The target is the flagellar FliJ protein from Clostridium.

Target sequence: MSYKFKLQKLLDIREEKEEGKKREFVQAMTSQNLVEKKIKEFKTDYNQYKNVPLNLSTVERKVVLKYLNTLNMAIETEEKELKNRKVATENKRKELVQAQVERKTVEILKEKDYKRFKDEESMKEQKQADEFALYGHIRKVAERR

Starting minibinder: MVTLEDPLRIVREVAASGISSAAERRAAYKRKYRAIARRKGDKSATARIMEEEAEEFFSDPDD

Predicted structure:
Amino acid sequence: MSYKFKLQKLLDIREEKEEGKKREFVQAMTSQNLVEKKIKEFKTDYNQYKNVPLNLSTVERKVVLKYLNTLNMAIETEEKELKNRKVATENKRKELVQAQVERKTVEILKEKDYKRFKDEESMKEQKQADEFALYGHIRKVAERR
Amino acid sequence: MVTLEDPLRIVREVAASGISSAAERRAAYKRKYRAIARRKGDKSATARIMEEEAEEFFSDPDD
Repeated sequence: MSYKFKLQKLLDIREEKEEGKKREFVQAMTSQNLVEKKIKEFKTDYNQYKNVPLNLSTVERKVVLKYLNTLNMAIETEEKELKNRKVATENKRKELVQAQVERKTVEILKEKDYKRFKDEESMKEQKQADEFALYGHIRKVAERR
Repeated sequence: MVTLEDPLRIVREVAASGISSAAERRAAYKRKYRAIARRKGDKSATARIMEEEAEEFFSDPDD
């Protein structure tokens, strides 16, 4: 009384595809998170030094202003990279959702087919029970006499 | 990673050194900055720019 699903191989393939897309999505998220961390660190550093003291020498002021300008350039560069990373992450998320839908479609077919199988098993058990009851009744009538 | 405090400290040291030549002050700054960046392993564009801009920092005879 074992159950075998005719499309099990397809379901296995779609499950494997879904797991692959999940790994790709996690990788995209990790790359995005690294860029976000860099931006946060640059902005924290910028805010720490943005209030230039009035008592700095000419050389010191040049150093501070150049450093702040360099931080702004780095932030701008990383914000452009973040935009690209967010698009890539969203694309991988959509691919994962699609793979999940494709796997679930076959999984639902399996659920329906398994219910059909179980219903057929129940009908066979009821028919056998009915046959035993009828057989016992026939024998009992024959013994009366 | 090199922070703003490092180049500020270096320019103050160079100013206190008594070096009269702007070219020598730039060289001293570059040597000190490069040493710190190398020690901290900082190869970022920011570190490179702050080393290379010494010419801008010490462009006047009084800098």

All structures and changes in binding described here are computed predictions, not laboratory measurements.

The first step swaps leucine 8 to glutamate in the binder's first helix, and predicted affinity decreases sharply. Leu8 rests against the target's Glu60, Val63 and Val64, whereas the variant cannot be placed reliably on the target. A negative charge probably suits neither the nonpolar valines nor the acidic Glu60. The starting design remains the running best.

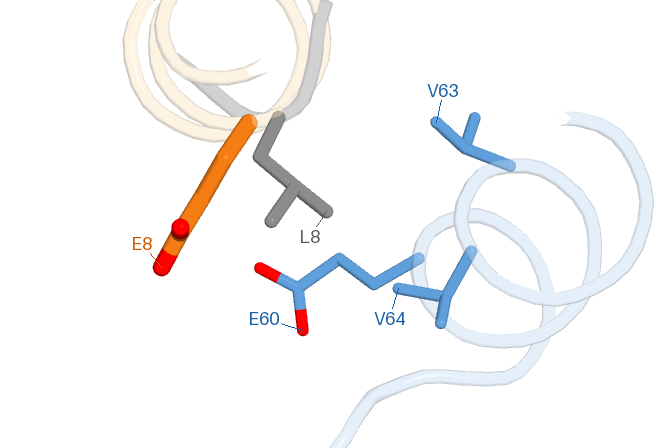
Leucine 8 to glutamate, overlaid on the earlier pose, with the old side chain gray, the new one orange, and target Glu60, Val63 and Val64 blue. Dashes in these pictures mark polar contacts in a single prediction; the text goes by what most predictions agree on, which may be fewer bonds.

Next come proline 7 to phenylalanine in the first helix and alanine 54 to phenylalanine in the third, and the result is expected to be a stronger binder. Pro7 meets only target Val63, while Phe7 also reaches Tyr67. Ala54 has no stable partner, while Phe54 lies against target Val63, Lys66 and Tyr67. The rings plausibly bury more nonpolar surface, and removing proline may steady the helix, but the contributions cannot be separated. Both swaps carry forward.

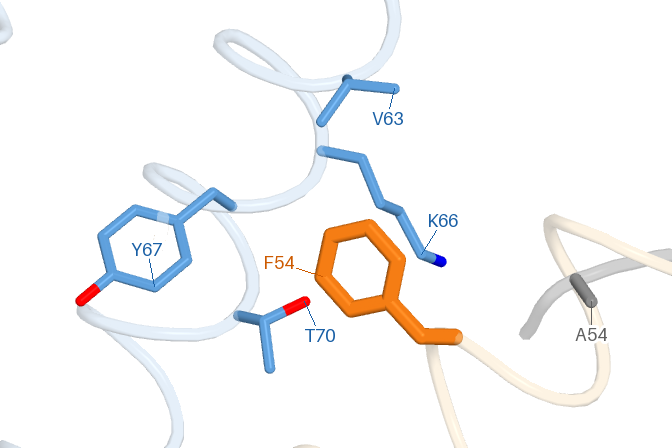
Alanine 54 to phenylalanine beside target Val63, Lys66, Tyr67 and Thr70, with the old binder overlaid on the new pose.

With arginine 12 to lysine and methionine 50 to leucine, predicted affinity decreases steeply. In the first helix, Arg12 forms a salt bridge with target Glu60, which the shorter lysine only grazes. In the third, Leu50 keeps methionine's contacts with target Tyr67 and Thr70. The lost bridge is the most visible explanation, though leucine's branched shape may also cost something. Neither swap is kept.

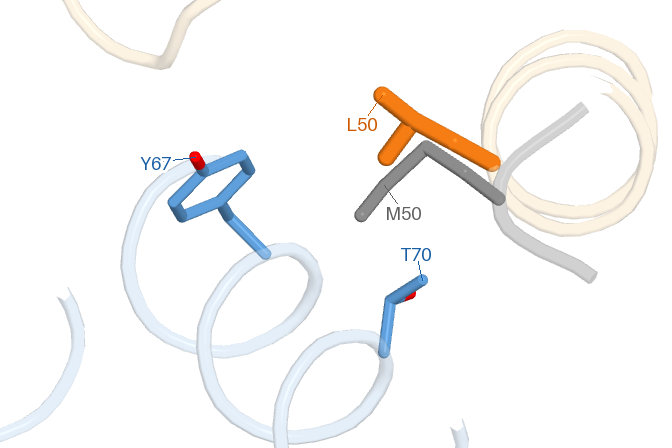
Methionine 50 to leucine, with target Tyr67 and Thr70.

Swapping aspartate 60 to glutamate, at the end of the binder's third helix, leaves predicted affinity essentially unchanged. Neither side chain holds a lasting contact with the target, and the charge is the same. The running best keeps its aspartate.

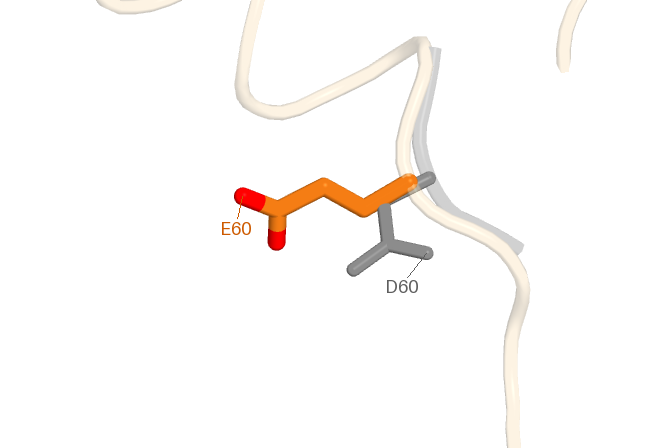
Aspartate 60 to glutamate, with no target residue near enough to draw.

Phenylalanine 7 to lysine, together with aspartate 63 to asparagine at the binder's tail, is expected to give a weaker binder. Lys7 still touches target Val63 but gives up Tyr67, while Asn63 gains a hydrogen bond to target Lys62. Losing the aromatic contact probably outweighs a new bond from a loose chain end, and the pair is dropped.

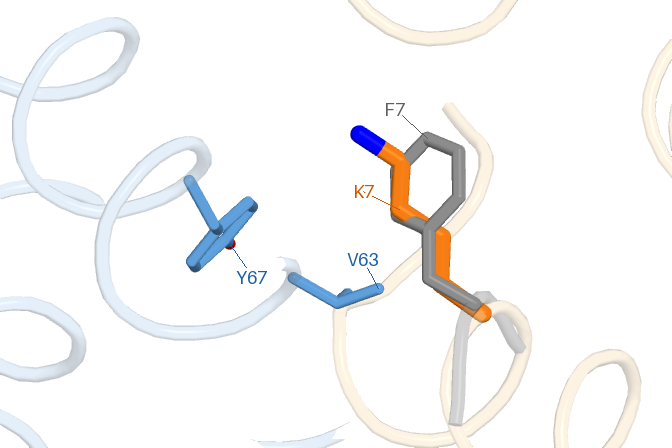
Phenylalanine 7 to lysine, with target Val63 and Tyr67.

The next step combines phenylalanine 7 to tryptophan with serine 44 to glutamate, and predicted affinity stays about level. Trp7 retains target Val63 and Tyr67 and adds Lys66, but binder Phe54 loses Val63 and Lys66, as though the rings compete for one surface. In a binder loop, Glu44 turns serine's faint contact with target Lys38 into a salt bridge, yet sits near the like charge of target Glu78. Gains and losses may cancel, and the running best stands.

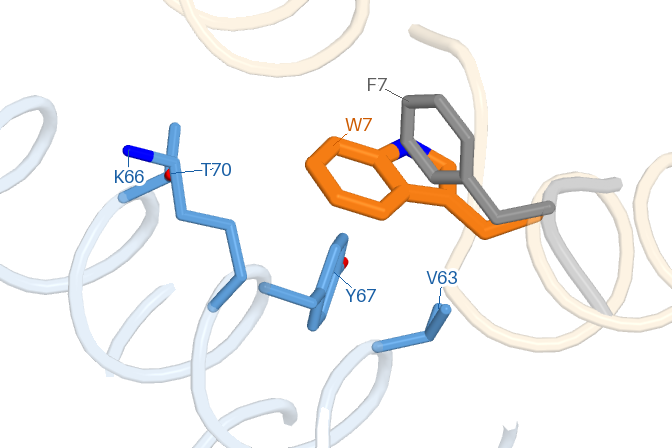
Phenylalanine 7 to tryptophan, with target Val63, Lys66, Tyr67 and Thr70.

Methionine 50 to tryptophan and phenylalanine 54 to threonine together bring a large decrease in predicted affinity. Trp50 keeps target Thr70 but loses Tyr67, and Thr54 holds none of phenylalanine's contacts with target Val63, Lys66 and Tyr67. Both swaps withdraw packing from Tyr67, perhaps because one side chain is too bulky and the other too short. Neither carries forward.

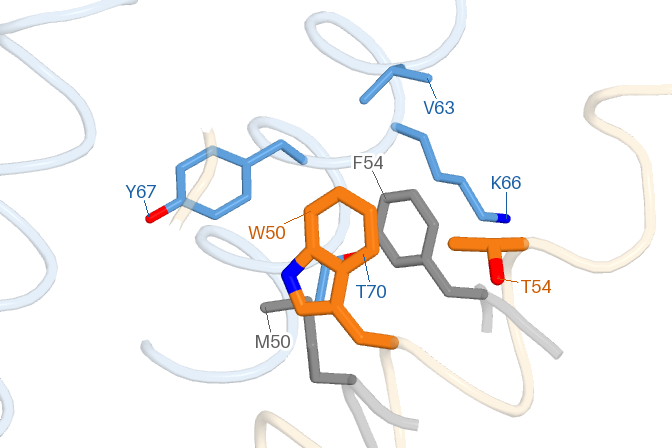
Methionine 50 to tryptophan and phenylalanine 54 to threonine, with target Val63, Lys66, Tyr67 and Thr70.

A variant carrying arginine 12 to glutamine and serine 44 to threonine is expected to be a weaker binder. Gln12 offers target Glu60 a hydrogen bond in place of the salt bridge, while Thr44, like serine, only brushes target Lys38. The missing charge pair is the likelier cause. The running best is unchanged.

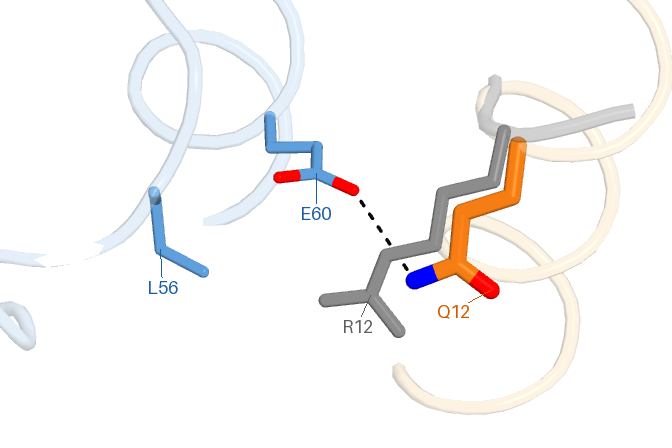
Arginine 12 to glutamine, with target Leu56 and Glu60.

Leucine 4 to tyrosine, a lone swap in the first helix, greatly decreases predicted affinity. Tyr4 meets the same target residues as leucine, namely Tyr49, Val64 and Tyr67, and although binder Phe54 slips off target Val63, the contacts do not explain so large a loss. The site may fit a larger ring with a polar tip poorly. Leu4 stays.

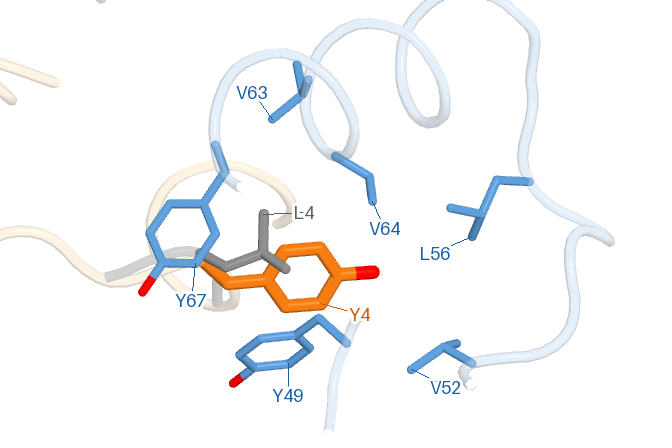
Leucine 4 to tyrosine among target Tyr49, Val52, Leu56, Val63, Val64 and Tyr67.

When glutamate 53 to arginine is paired with aspartate 62 to asparagine, predicted affinity decreases. In the third helix, Arg53 still lies along target Thr70 and Met73, but glutamate's salt bridge to target Lys66 is gone, and a positive side chain would tend to repel that lysine. In the binder's tail, Asn62 gains a backbone hydrogen bond to target Lys62, apparently too little to compensate. Both swaps are set aside.

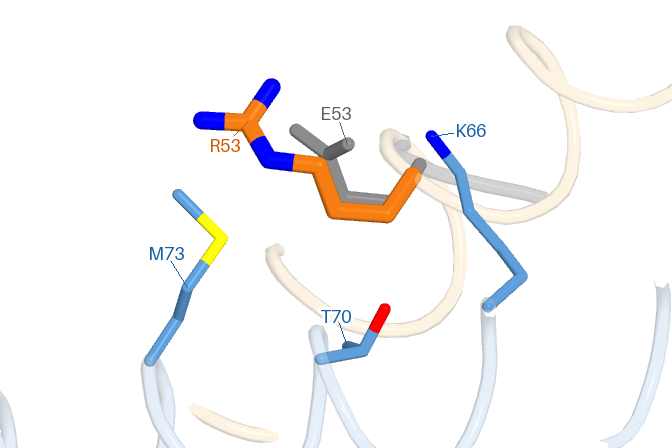
Glutamate 53 to arginine, with target Lys66, Thr70 and Met73.

Arginine 12 to histidine with glutamate 53 to glutamine is expected to make a weaker binder. His12 loses hold of target Glu60. Gln53 preserves the packing against target Lys66, Thr70 and Met73, but trades the salt bridge for a hydrogen bond. Although binder Glu56 now bridges to Lys66, removing the original charge pairs plausibly costs more, and the running best retains them.

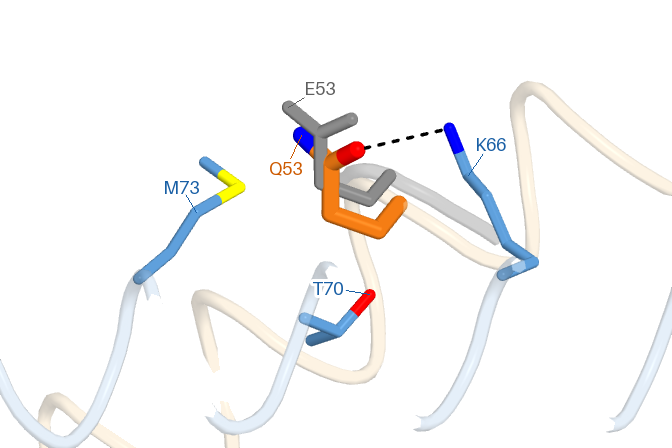
Glutamate 53 to glutamine, with target Lys66, Thr70 and Met73.

The following step makes the swaps leucine 4 to isoleucine and phenylalanine 54 to asparagine, and predicted affinity decreases. Ile4 keeps leucine's partners and adds target Val63. The small, polar Asn54 leaves the patch formed by target Val63, Lys66 and Tyr67, and binder Phe7 also loses Tyr67. This points toward the missing ring, without showing that isoleucine is harmless. Neither swap is adopted.

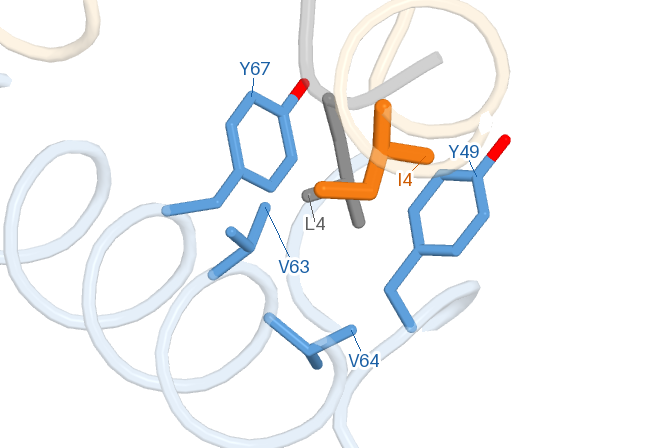
Leucine 4 to isoleucine, with target Tyr49, Val63, Val64 and Tyr67.

With alanine 45 to glycine and phenylalanine 57 to valine, both in the third helix, the design is expected to be a much weaker binder. Phe57 spans target Lys62, Val63 and Lys66, whereas valine reaches only Lys62. Gly45 loses alanine's marginal contact with target Thr77. Reduced packing is a likely cause, and since glycine and valine are both poorer helix formers, the helix itself may suffer. The running best stands.

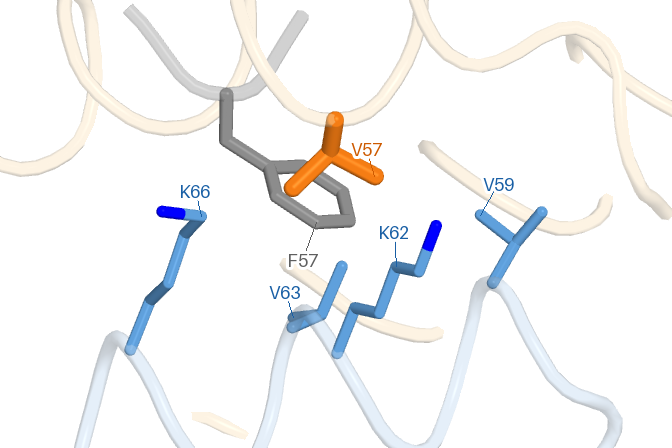
Phenylalanine 57 to valine near target Val59, Lys62, Val63 and Lys66, with the old binder overlaid on the new pose.

Methionine 50 to phenylalanine, made alone, increases predicted affinity. Phe50 keeps target Tyr67 and Thr70 and extends to Leu71. A phenyl ring seems to have the shape to fill this nonpolar patch, since neither leucine nor tryptophan reaches Leu71 in the earlier paired steps. This variant becomes the running best.

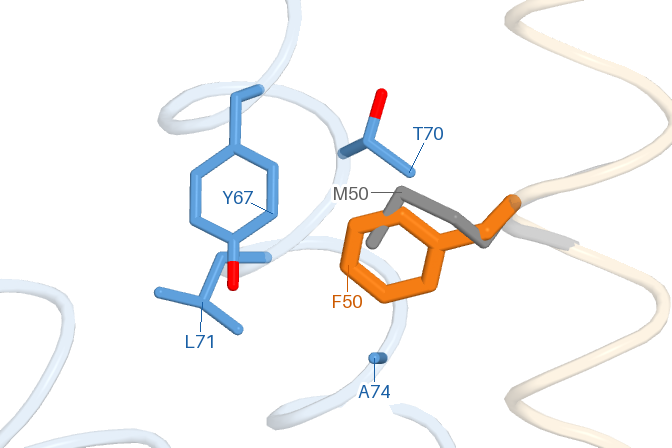
Methionine 50 to phenylalanine, with target Tyr67, Thr70, Leu71 and Ala74.

Adding isoleucine 49 to leucine and proline 61 to leucine gives what is expected to be a stronger binder. In the third helix, Ile49 touches target Met73 and Thr77, while Leu49 settles against Thr70, Met73 and Ala74, next to the patch under binder Phe50. In the tail, Leu61 skims target Val59 and Lys62, where proline has no regular contact. A closer fit at position 49 may be responsible, though a freer tail could also help. Both swaps join the running best.

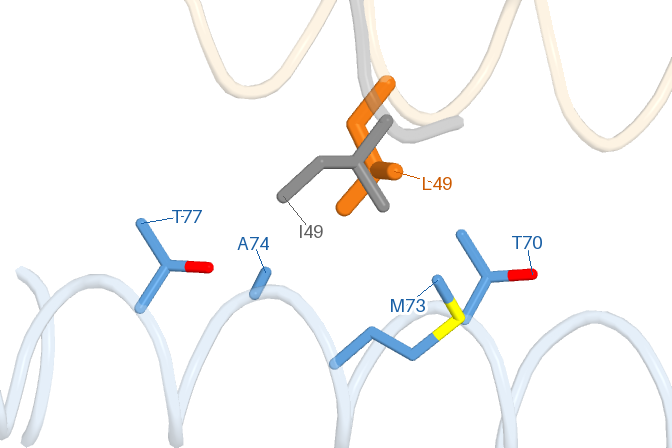
Isoleucine 49 to leucine, with target Thr70, Met73, Ala74 and Thr77.

On swapping phenylalanine 50 to threonine, predicted affinity decreases sharply. Thr50 keeps none of the ring's contacts with target Tyr67, Thr70 and Leu71. The binder shifts on the target, and its Leu49 comes away from Thr70 and Met73, suggesting that the ring helps seat this part of the helix. Phe50 stays.

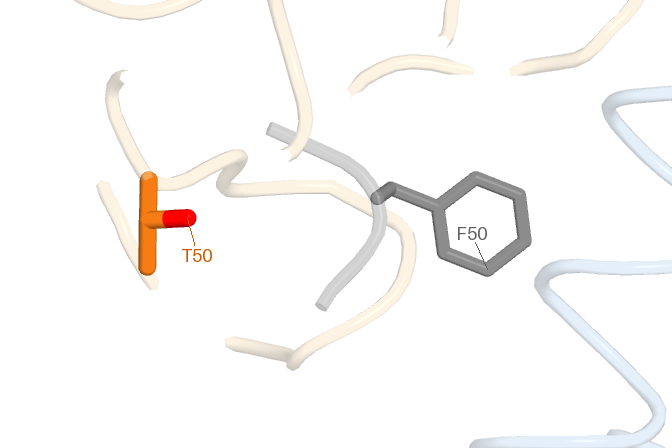
Phenylalanine 50 to threonine, with the old binder overlaid on the new pose and no target residue near enough to draw.

The best design overall carries proline 7, methionine 50 and alanine 54 to phenylalanine, plus isoleucine 49 and proline 61 to leucine. It is expected to be a much stronger binder than the starting design, and its interface is modelled with confidence.

Final minibinder: MVTLEDFLRIVREVAASGISSAAERRAAYKRKYRAIARRKGDKSATARLFEEEFEEFFSDLDD

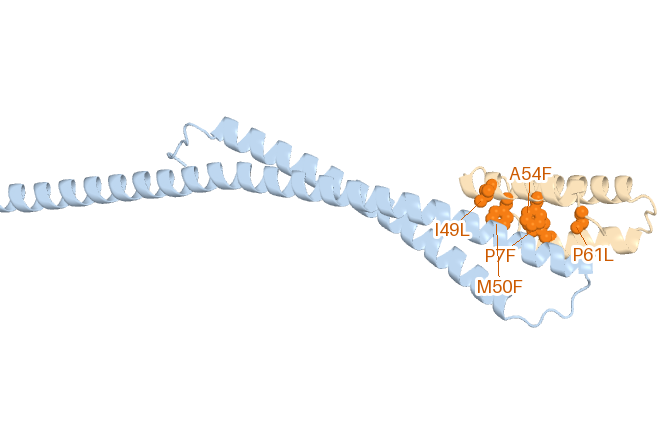
The final complex, with the target pale blue, the binder pale orange and the side chains that differ from the start as orange spheres.

The predictions favor a binder that covers the target's helical face from Val59 to Ala74 with well-fitted nonpolar side chains, especially around Tyr67, where binder Leu4, Phe7, Phe50 and Phe54 converge. Binder Leu49 and Phe57 extend that cover in either direction. Single swaps give the clearest support for phenylalanine at binder position 50 and leucine at 4 and 8. The case for aromatic rings at 7, 54 and 57, and for leucine at 49 and 61, rests on paired swaps.

Around this core, the predictions favor complementary charges, with binder Arg12 facing target Glu60 and binder Glu53 facing target Lys66. Every variant replacing either has lower predicted affinity, even with lysine at 12, although each also carries a second swap.

They disfavor an acidic side chain at binder position 8, small or polar residues in place of the core rings, and extra bulk for its own sake, as with tyrosine at 4. New polar contacts from the binder's loop and tail show no net predicted benefit in the combinations tried, so the core packing and its flanking salt bridges come first.